# Reading a nanobody interface on a VapC toxin

A lone arginine stands out at this binding site, a positive charge on a loop beside a largely helical surface of nonpolar and acidic residues. The target is a type II toxin-antitoxin system VapC family toxin from Brevundimonas, and the binder is a 115-residue nanobody. Every structure and binding outcome described here is computed rather than measured.

Target sequence: MVNAYLDASVLYSVLIADTHSERVGAWLVDGPTVTFSLWTLTETSSALSHAQRTGRITAGERRGAEIEMDRLLDPTRPDAVIGPEDFLEARRLLERHTTLRAPDALHLAIAEREGWALATLDRGLAAAAEQQGVTLALP

Starting nanobody: EVQLVESGGGLVQTGDSLRLSCAASGSISGALAVAWFRQAPGKQRELVARVFLSGSLDYADFAKVRFTISRDTAKQTVYLQMSSLRPEDTAVYYCAVVLLLELYWGQGTQVTVSS

This is the structural model for those sequences.
């Protein structure tokens, strides 16, 4: 089973029930080995702020999601370490894939460096990943 | 972190009913999916039924008419009601729960259906 690196779109759907939560839940029942980075957590917190500001979730729902996300900071659960070379590669990816956003380029750089499959619900990121030869974990 | 314990299995006759229970050691209210799987001797483990956080249900074709998955959120327990049991339903039945990013399994309970 290939390690799958997940981005914020997937983590958000784990924490907040949305139209993608069933697809993500079905995938996780198949028992993939998953990983993430501190960038995944940071970007997810930003998405939660946006959802709260726009009324998609309440302050209580936001707090609950943050508490659950803090459980991923367990030191016995390894996460991807981000290095300076990931930022440099992200810039190259942005040149090659002009519609790719900077947060997504960093996710792609990490998955590419490690040879991990990428789990994302973002169609633009998925398309860039395929062009880079990075396997998509969510079918 | 969560322990799952199945019970309710046993030896029964063709046509009988059984109710399997899966008790969780902690809250499973936020689980993205709760599922029952089974594995017969010499076969791959296969999905029987699952319920998603949304309340959506998904049953294997062999289970659609005869089996019902349900949950009791107050007791942190998942059930599989099986009726009209057949010898081909003989298997170890496993409870599975997706919490956060982890898949948790119970140890399984044996169901044996004699002809």
């Amino acid at each position: 089973m290939v390690n799958a690196y997940l981005d914020a779109s997937v983590l958000y759907s784990v924490l907040i029930a949305d139209t993608h939560s069933e697809r993500v839940g079905a995938w996780l029942v198949d028992g993939p080995t998953v990983t993430f980075s501190l960038w995944t957590l940071t970007e997810t917190s930003s998405a939660l702020s946006h959802a709260q500001r726009t009324g998609r979730i309440t302050a209580g729902e936001r707090r609950g999601a943050e508490i659950e996300m803090d459980r991923l900071l367990d030191p016995t659960r390894p996460d991807a370490v981000i290095g300076p070379e990931d930022f440099l590669e992200a810039r190259r990816l942005l040149e090659r894939h002009t519609t790719l956003r900077a947060p997504d380029a960093l996710h792609l750089a990490i998955a590419e460096r490690e040879g991990w499959a990428l789990a994302t619900l973002d169609r633009g990121l998925a398309a860039a990943a395929e062009q880079q030869g990075v396997t998509l974990a969510l079918p | 972190e969560v322990q799952l314990v199945e019970s309710g299995g046993g030896l029964v006759q063709t046509g009988d009913s059984l109710r399997l229970s899966c008790a969780a050691s902690g809250s499973i209210s936020g689980a993205l999916a709760v599922a029952w799987f089974r594995q017969a001797p010499g076969k791959q483990r296969e999905l029987v039924a699952r319920v998603f956080l949304s309340g959506s249900l998904d049953y294997a074709d062999f289970a659609k008419v005869r089996f019902t998955i349900s949950r009791d959120t107050a007791k942190q327990t998942v059930y599989l009601q099986m009726s009209s049991l057949r010898p081909e339903d003989t298997a170890v039945y496993y409870c599975a729960v997706v919490l956060l990013l982890e898949l948790y399994w119970g140890q399984g309970t044996q169901v044996t259906v004699s002809s």

Numbering runs sequentially along each chain, not by an antibody scheme. The arginine is target Arg77, and it starts in a salt bridge with Glu102 of the binder's third binding loop, CDR3. That loop also lays Val98, Leu100, Leu101 and Leu103 against nonpolar target residues, while Ser54 and Ser56 of CDR2 hydrogen-bond to target Glu22. Each trial modifies the baseline, meaning the best design so far.

## 1. Leu53Phe and Leu100Met

For this binder, Leu53Phe together with Leu100Met is predicted to hinder binding. In CDR2, Leu53 only grazes target Ala17, whereas phenylalanine rests against it. In CDR3, methionine keeps the leucine's contact with target Leu72 and also reaches Val14, Leu15 and Glu68.

More contact evidently need not mean a better fit. Ordering a flexible methionine may carry a cost, but the trial cannot separate the substitutions, and both are dropped.

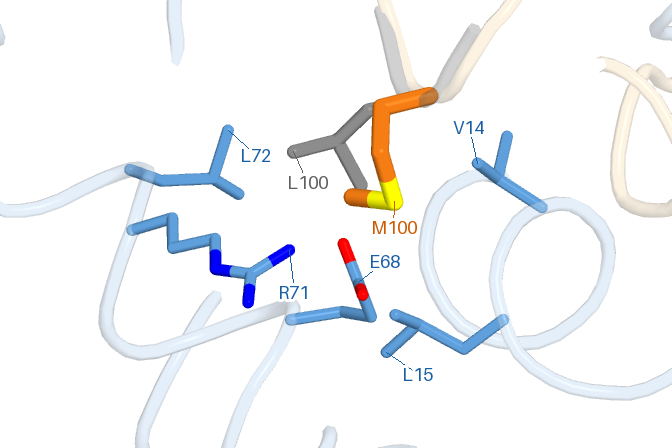
Leu100Met is shown with target Val14, Leu15, Glu68, Arg71 and Leu72, with the old side chain gray, the new one orange and target residues blue. Dashes in these pictures mark polar contacts in a single prediction; some don't hold up in repeat predictions, and the text doesn't count them.

## 2. Leu103Ile

Consider Leu103Ile. Relative to the baseline, predicted affinity is lowered. Both side chains at this CDR3 position lie against target Val29, so the contacts do not explain the loss. Isoleucine branches closer to the backbone, at the beta carbon, which may suit the loop less well. Leu103 stays.

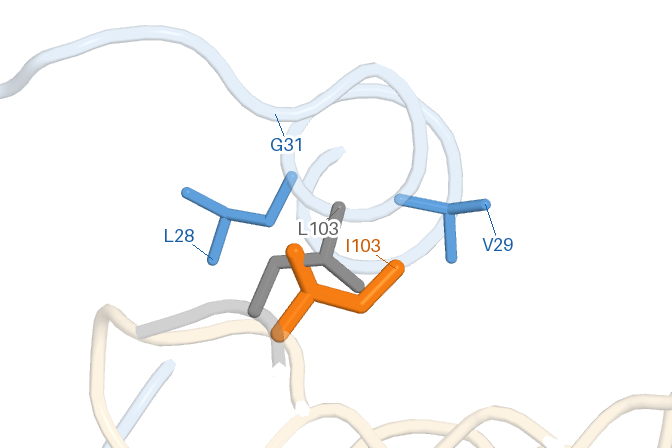
Leu103Ile is shown with target Leu28, Val29 and Gly31.

## 3. Leu100Gln

When Leu100Gln is introduced into the baseline, modelled binding declines sharply. Glutamine leaves target Leu72 to lean on and hydrogen-bond with Glu68. Elsewhere, binder Leu53 and Ser56 settle against target Ala17 and Glu22, respectively.

An amide must give up bonds to water to form one at an interface, so its net gain is often small. Here it probably fails to repay the lost nonpolar contact. Leu100 stays.

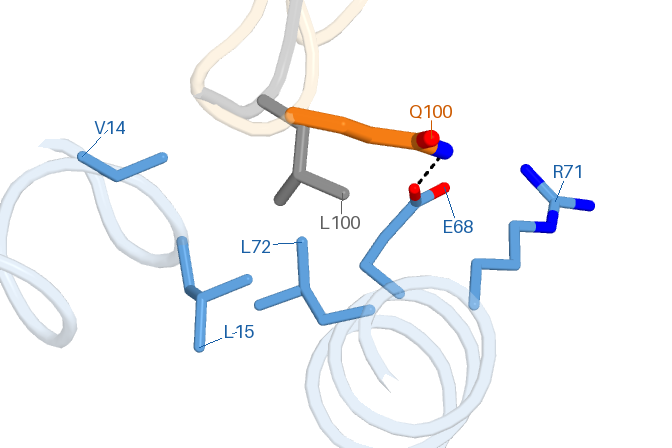
Leu100Gln is shown with target Val14, Leu15, Glu68, Arg71 and Leu72.

## 4. Leu53Arg

Taken on its own, Leu53Arg appears to favor binding in the prediction. Where leucine merely brushes target Ala17, arginine extends from CDR2 to hydrogen-bond with the backbone of target Ser13 and Val14.

These residues lie near the end of a helix, where carbonyl oxygens often lack partners within the protein. A long, positively charged donor plausibly suits that spot. Arg53 joins the baseline.

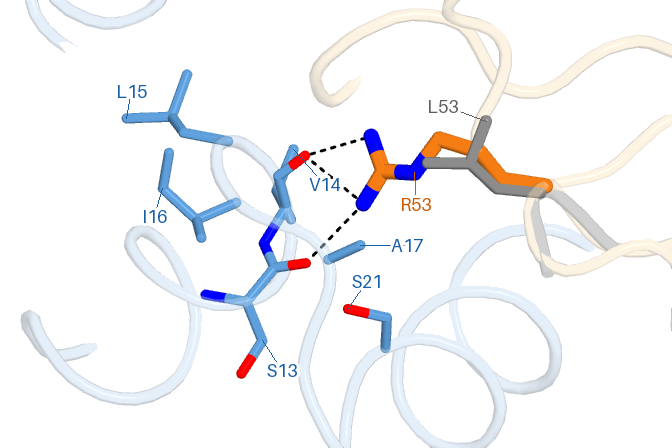
Leu53Arg is shown with target Ser13, Val14, Leu15, Ile16, Ala17 and Ser21.

## 5. Glu102Gly

Glu102Gly is predicted to hinder binding severely. The CDR3 glutamate lies along target Arg77 and pairs with its charge; with glycine, no reliable bound arrangement emerges. Losing the salt bridge is a likely cause, although glycine could also loosen the loop that presents the neighboring leucines. Glu102 is retained.

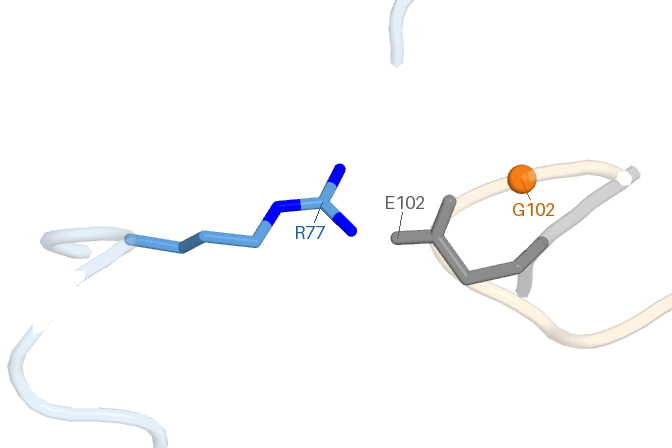
Glu102Gly is shown with target Arg77.

## 6. Ser56His

Consider Ser56His. Computed affinity is neither appreciably raised nor lowered. Histidine preserves the serine's hydrogen bond to target Glu22 and adds some packing against it. This CDR2 position seems to have room for a larger polar group without profiting from it. The baseline keeps Ser56.

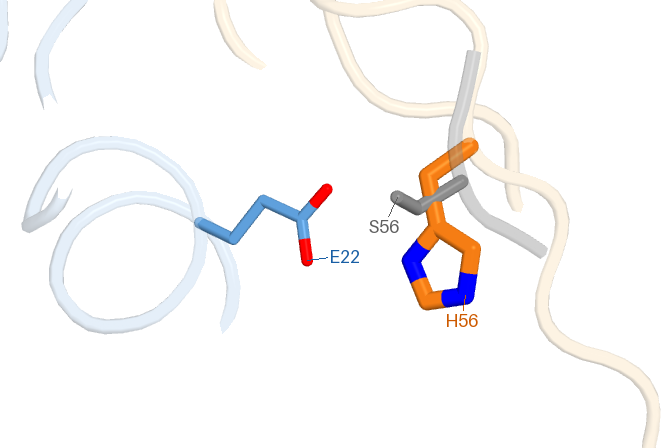
Ser56His is shown with target Glu22.

## 7. Leu103Val

When Leu103Val is introduced, predicted binding declines. Valine still meets target Val29, so again the contacts offer no explanation. Valine and isoleucine are both beta-branched, however, and their shared result suggests that shape matters here as well as nonpolar character. The substitution is set aside.

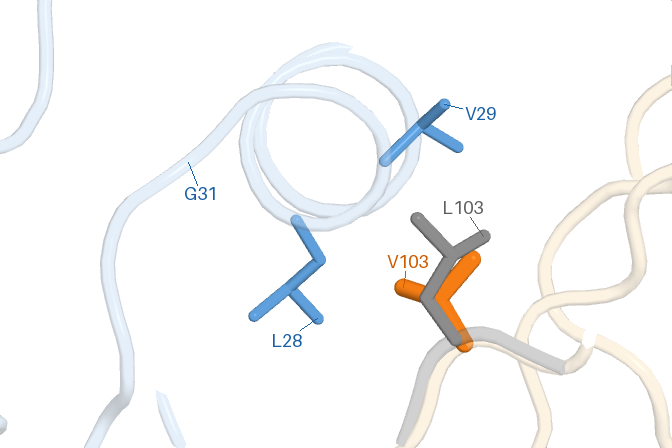
Leu103Val is shown with target Leu28, Val29 and Gly31.

## 8. Leu100Thr and Leu101Trp

Taken as a pair, Leu100Thr and Leu101Trp appear to disfavor modelled binding strongly. In the baseline, both leucines touch target Leu72, and Leu101 also nestles among target Leu6, Val14, Val34 and Phe36. The variant cannot be placed on the target with confidence, so its contacts are unknown.

Tryptophan may be too large for that nonpolar pocket, and threonine too short and polar to replace Leu100. Either or both could be responsible, and neither is kept.

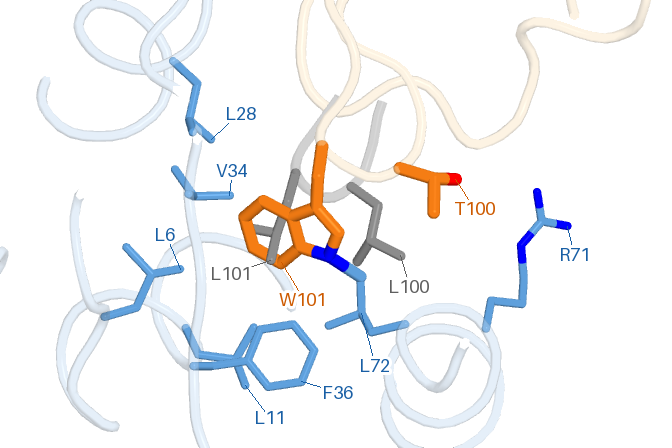
Leu100Thr and Leu101Trp are shown with target Leu6, Leu11, Leu28, Val34, Phe36, Arg71 and Leu72.

## 9. Leu32Ile and Val98Tyr

For this binder, combining Leu32Ile with Val98Tyr is expected to hinder binding greatly. In CDR1, Leu32 touches target Val14, Val24 and Gly25, but isoleucine here retains only Gly25. In CDR3, tyrosine meets target Leu28 and Val29, just as valine does.

Binder Phe52 also picks up target Gly25, and binder Leu100 picks up target Glu68 and Arg71. Such scattered changes suggest that the nanobody shifts, perhaps to accommodate the ring, though this trial alone cannot assign the loss. The baseline is unchanged.

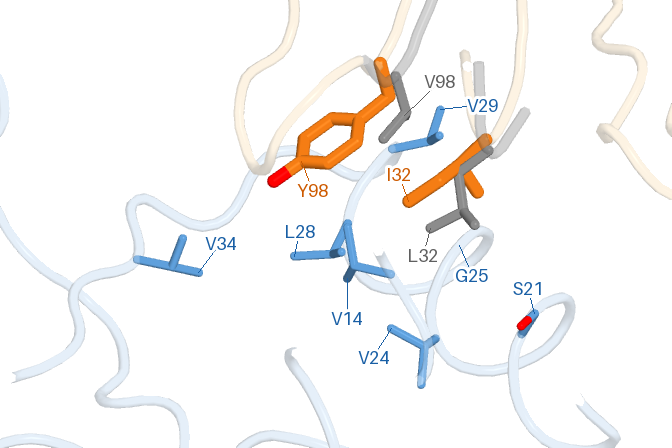
Leu32Ile and Val98Tyr are shown with target Val14, Ser21, Val24, Gly25, Leu28, Val29 and Val34.

## 10. Arg50Trp and Ser56Asn

Consider Arg50Trp with Ser56Asn, both in CDR2. Predicted affinity falls far below that of the baseline. Tryptophan keeps the arginine's contact with target Ala26 and adds Val29, while asparagine maintains the hydrogen bond to target Glu22 and also rests against it. Binder Leu32 gains target Ser21, but binder Phe52 loses target Ala26.

The bulky tryptophan may displace Phe52. The earlier tolerance of histidine at position 56 fits that reading, although it does not clear asparagine. Both substitutions are discarded.

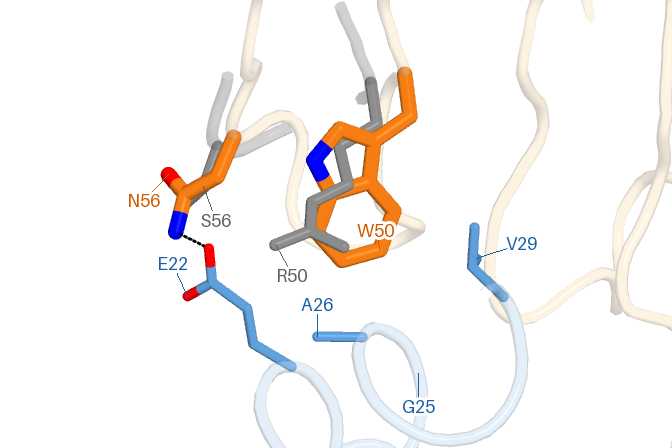
Arg50Trp and Ser56Asn are shown with target Glu22, Gly25, Ala26 and Val29.

## 11. Ser54Leu

When Ser54Leu is introduced into the baseline, computed binding declines steeply. The CDR2 serine hydrogen-bonds to target Glu22, whereas leucine sits against target Ala17 instead. A small nonpolar contact is probably poor compensation for depriving a carboxylate of a partner. Ser54 stays.

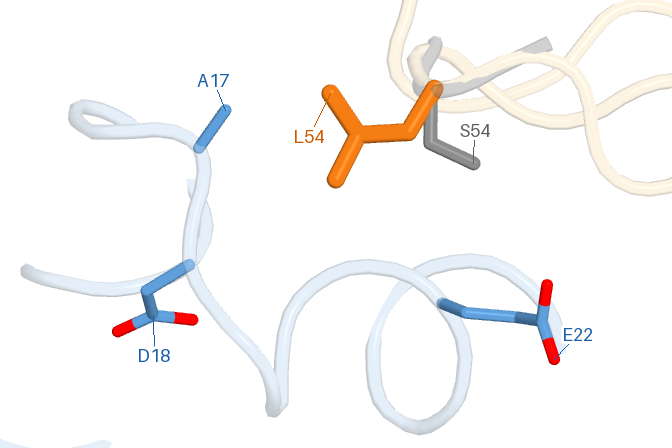
Ser54Leu is shown with target Ala17, Asp18 and Glu22.

## 12. Leu32Ile

Taken on its own, Leu32Ile is predicted to favor binding. Isoleucine now keeps target Val14, Val24 and Gly25 and adds Ser21. Binder Ala33 and Phe52 also close onto target Gly25, suggesting a snugger fit where glycine leaves the helix surface open.

Trial 9 starts from the same baseline and differs only by Val98Tyr, so the tyrosine accounts for the loss in that pairing. Ile32 is carried forward with Arg53.

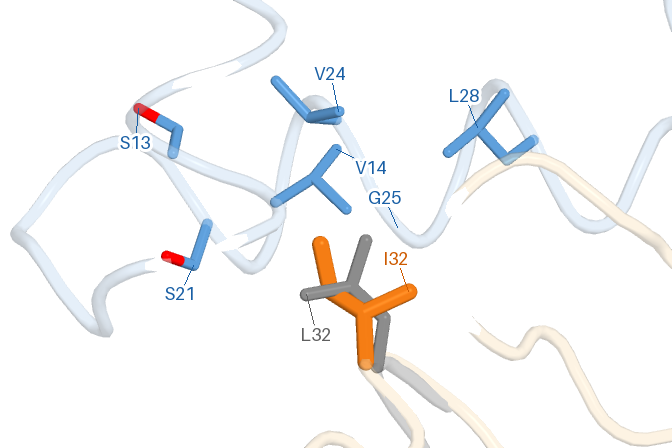
Leu32Ile is shown with target Ser13, Val14, Ser21, Val24, Gly25 and Leu28.

## 13. Arg50Asp

For this binder, Arg50Asp is predicted to be roughly binding-neutral. Arginine rests on target Ala26, while the shorter aspartate only skims target Val29. Because reversing the charge changes so little, neither the arginine's charge nor its packing seems essential. The baseline keeps Arg50.

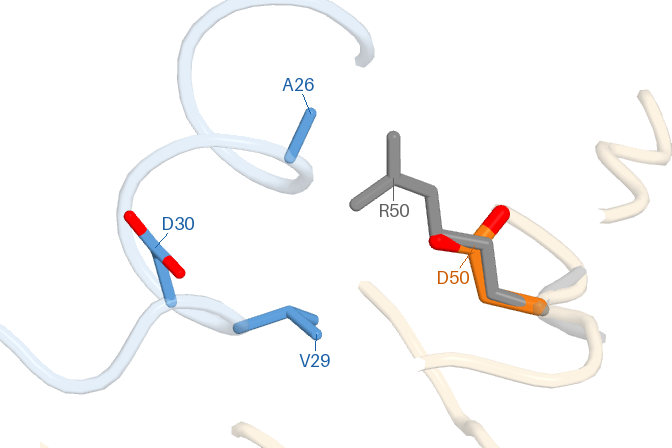
Arg50Asp is shown with target Ala26, Val29 and Asp30.

## 14. Phe52Tyr

Consider Phe52Tyr. Relative to the baseline, modelled affinity is about the same. The CDR2 ring remains against target Glu22 and Ala26 but gives up Gly25. The shared aromatic ring probably does most of the work, with no evident benefit from the hydroxyl. The baseline does not change.

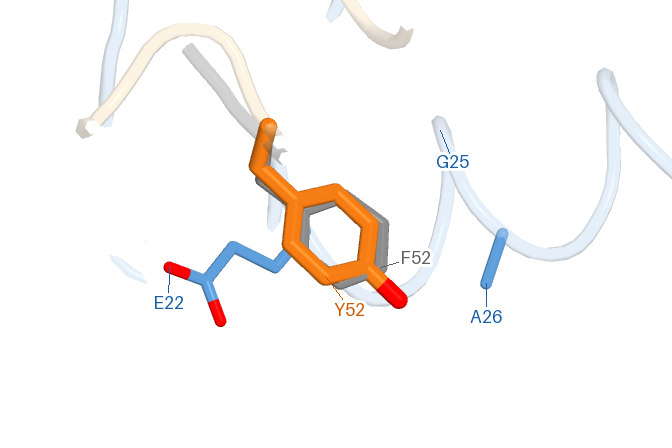
Phe52Tyr is shown with target Glu22, Gly25 and Ala26.

## 15. Val34Ser and Phe52Tyr

When Val34Ser and Phe52Tyr are introduced together, predicted binding improves. Tyrosine again keeps target Glu22 and Ala26 and loses Gly25. Binder position 34, in CDR1, makes no persistent target contact as either valine or serine. Meanwhile, binder Arg50 gains target Val29, and binder Leu101 loses the target's own Val34.

Since Phe52Tyr alone is neutral, the gain depends on Val34Ser, either by itself or in concert with tyrosine. Direct contacts do not explain it, though serine may alter how the loops sit. Both substitutions are kept.

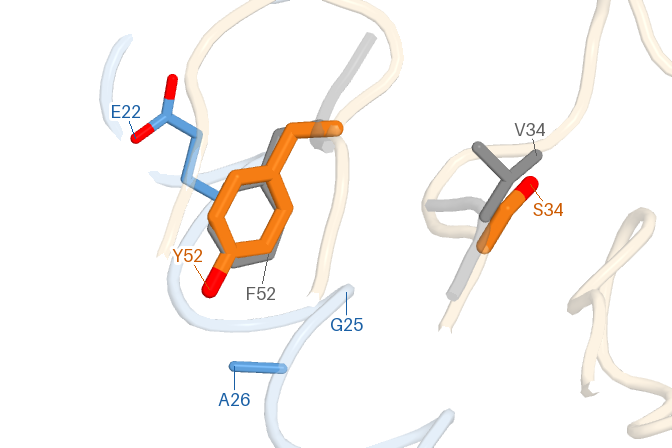
The Phe52Tyr and Val34Ser variant is shown with target Glu22, Gly25 and Ala26.

## The resulting design

The best design overall carries Leu32Ile, Val34Ser, Phe52Tyr and Leu53Arg. It is predicted to bind far better than the starting nanobody, and its interface is modelled with confidence.

Final nanobody: EVQLVESGGGLVQTGDSLRLSCAASGSISGAIASAWFRQAPGKQRELVARVYRSGSLDYADFAKVRFTISRDTAKQTVYLQMSSLRPEDTAVYYCAVVLLLELYWGQGTQVTVSS

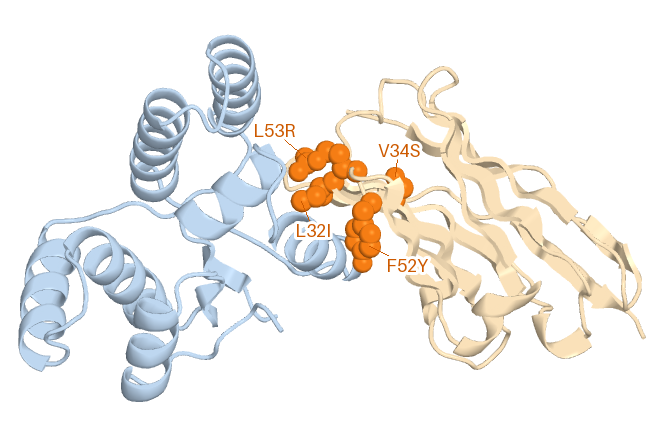
The final complex is shown with the target pale blue, the binder pale orange and the side chains that differ from the start as orange spheres.

## What this target wants from a binder

The predictions favor a CDR3 with aliphatic side chains of particular shapes. Binder Val98 covers target Leu28 and Val29, Leu103 also meets Val29, Leu100 lies on target Leu72, and Leu101 sits among target Leu6, Val14, Phe36 and Leu72. Along the helix bearing target Gly25, they favor isoleucine at binder position 32 and accept either phenylalanine or tyrosine at 52. Serine at binder position 34 helps, at least alongside Tyr52.

The favored polar residues have specific partners: binder Glu102 with target Arg77, Arg53 with the backbone of target Ser13 and Val14, and Ser54 with target Glu22. Binder positions 50 and 56 look more permissive, accepting aspartate and histidine respectively, although tryptophan and asparagine there together fare badly.

The predictions argue against removing the polar groups at binder positions 54 and 102, and against glutamine at 100, beta-branching at 103 and tyrosine at 98. They also disfavor Thr100 with Trp101 and Phe53 with Met100, each tested only as a pair. On this surface, they reward matching shape and chemistry more consistently than added bulk or extra contact.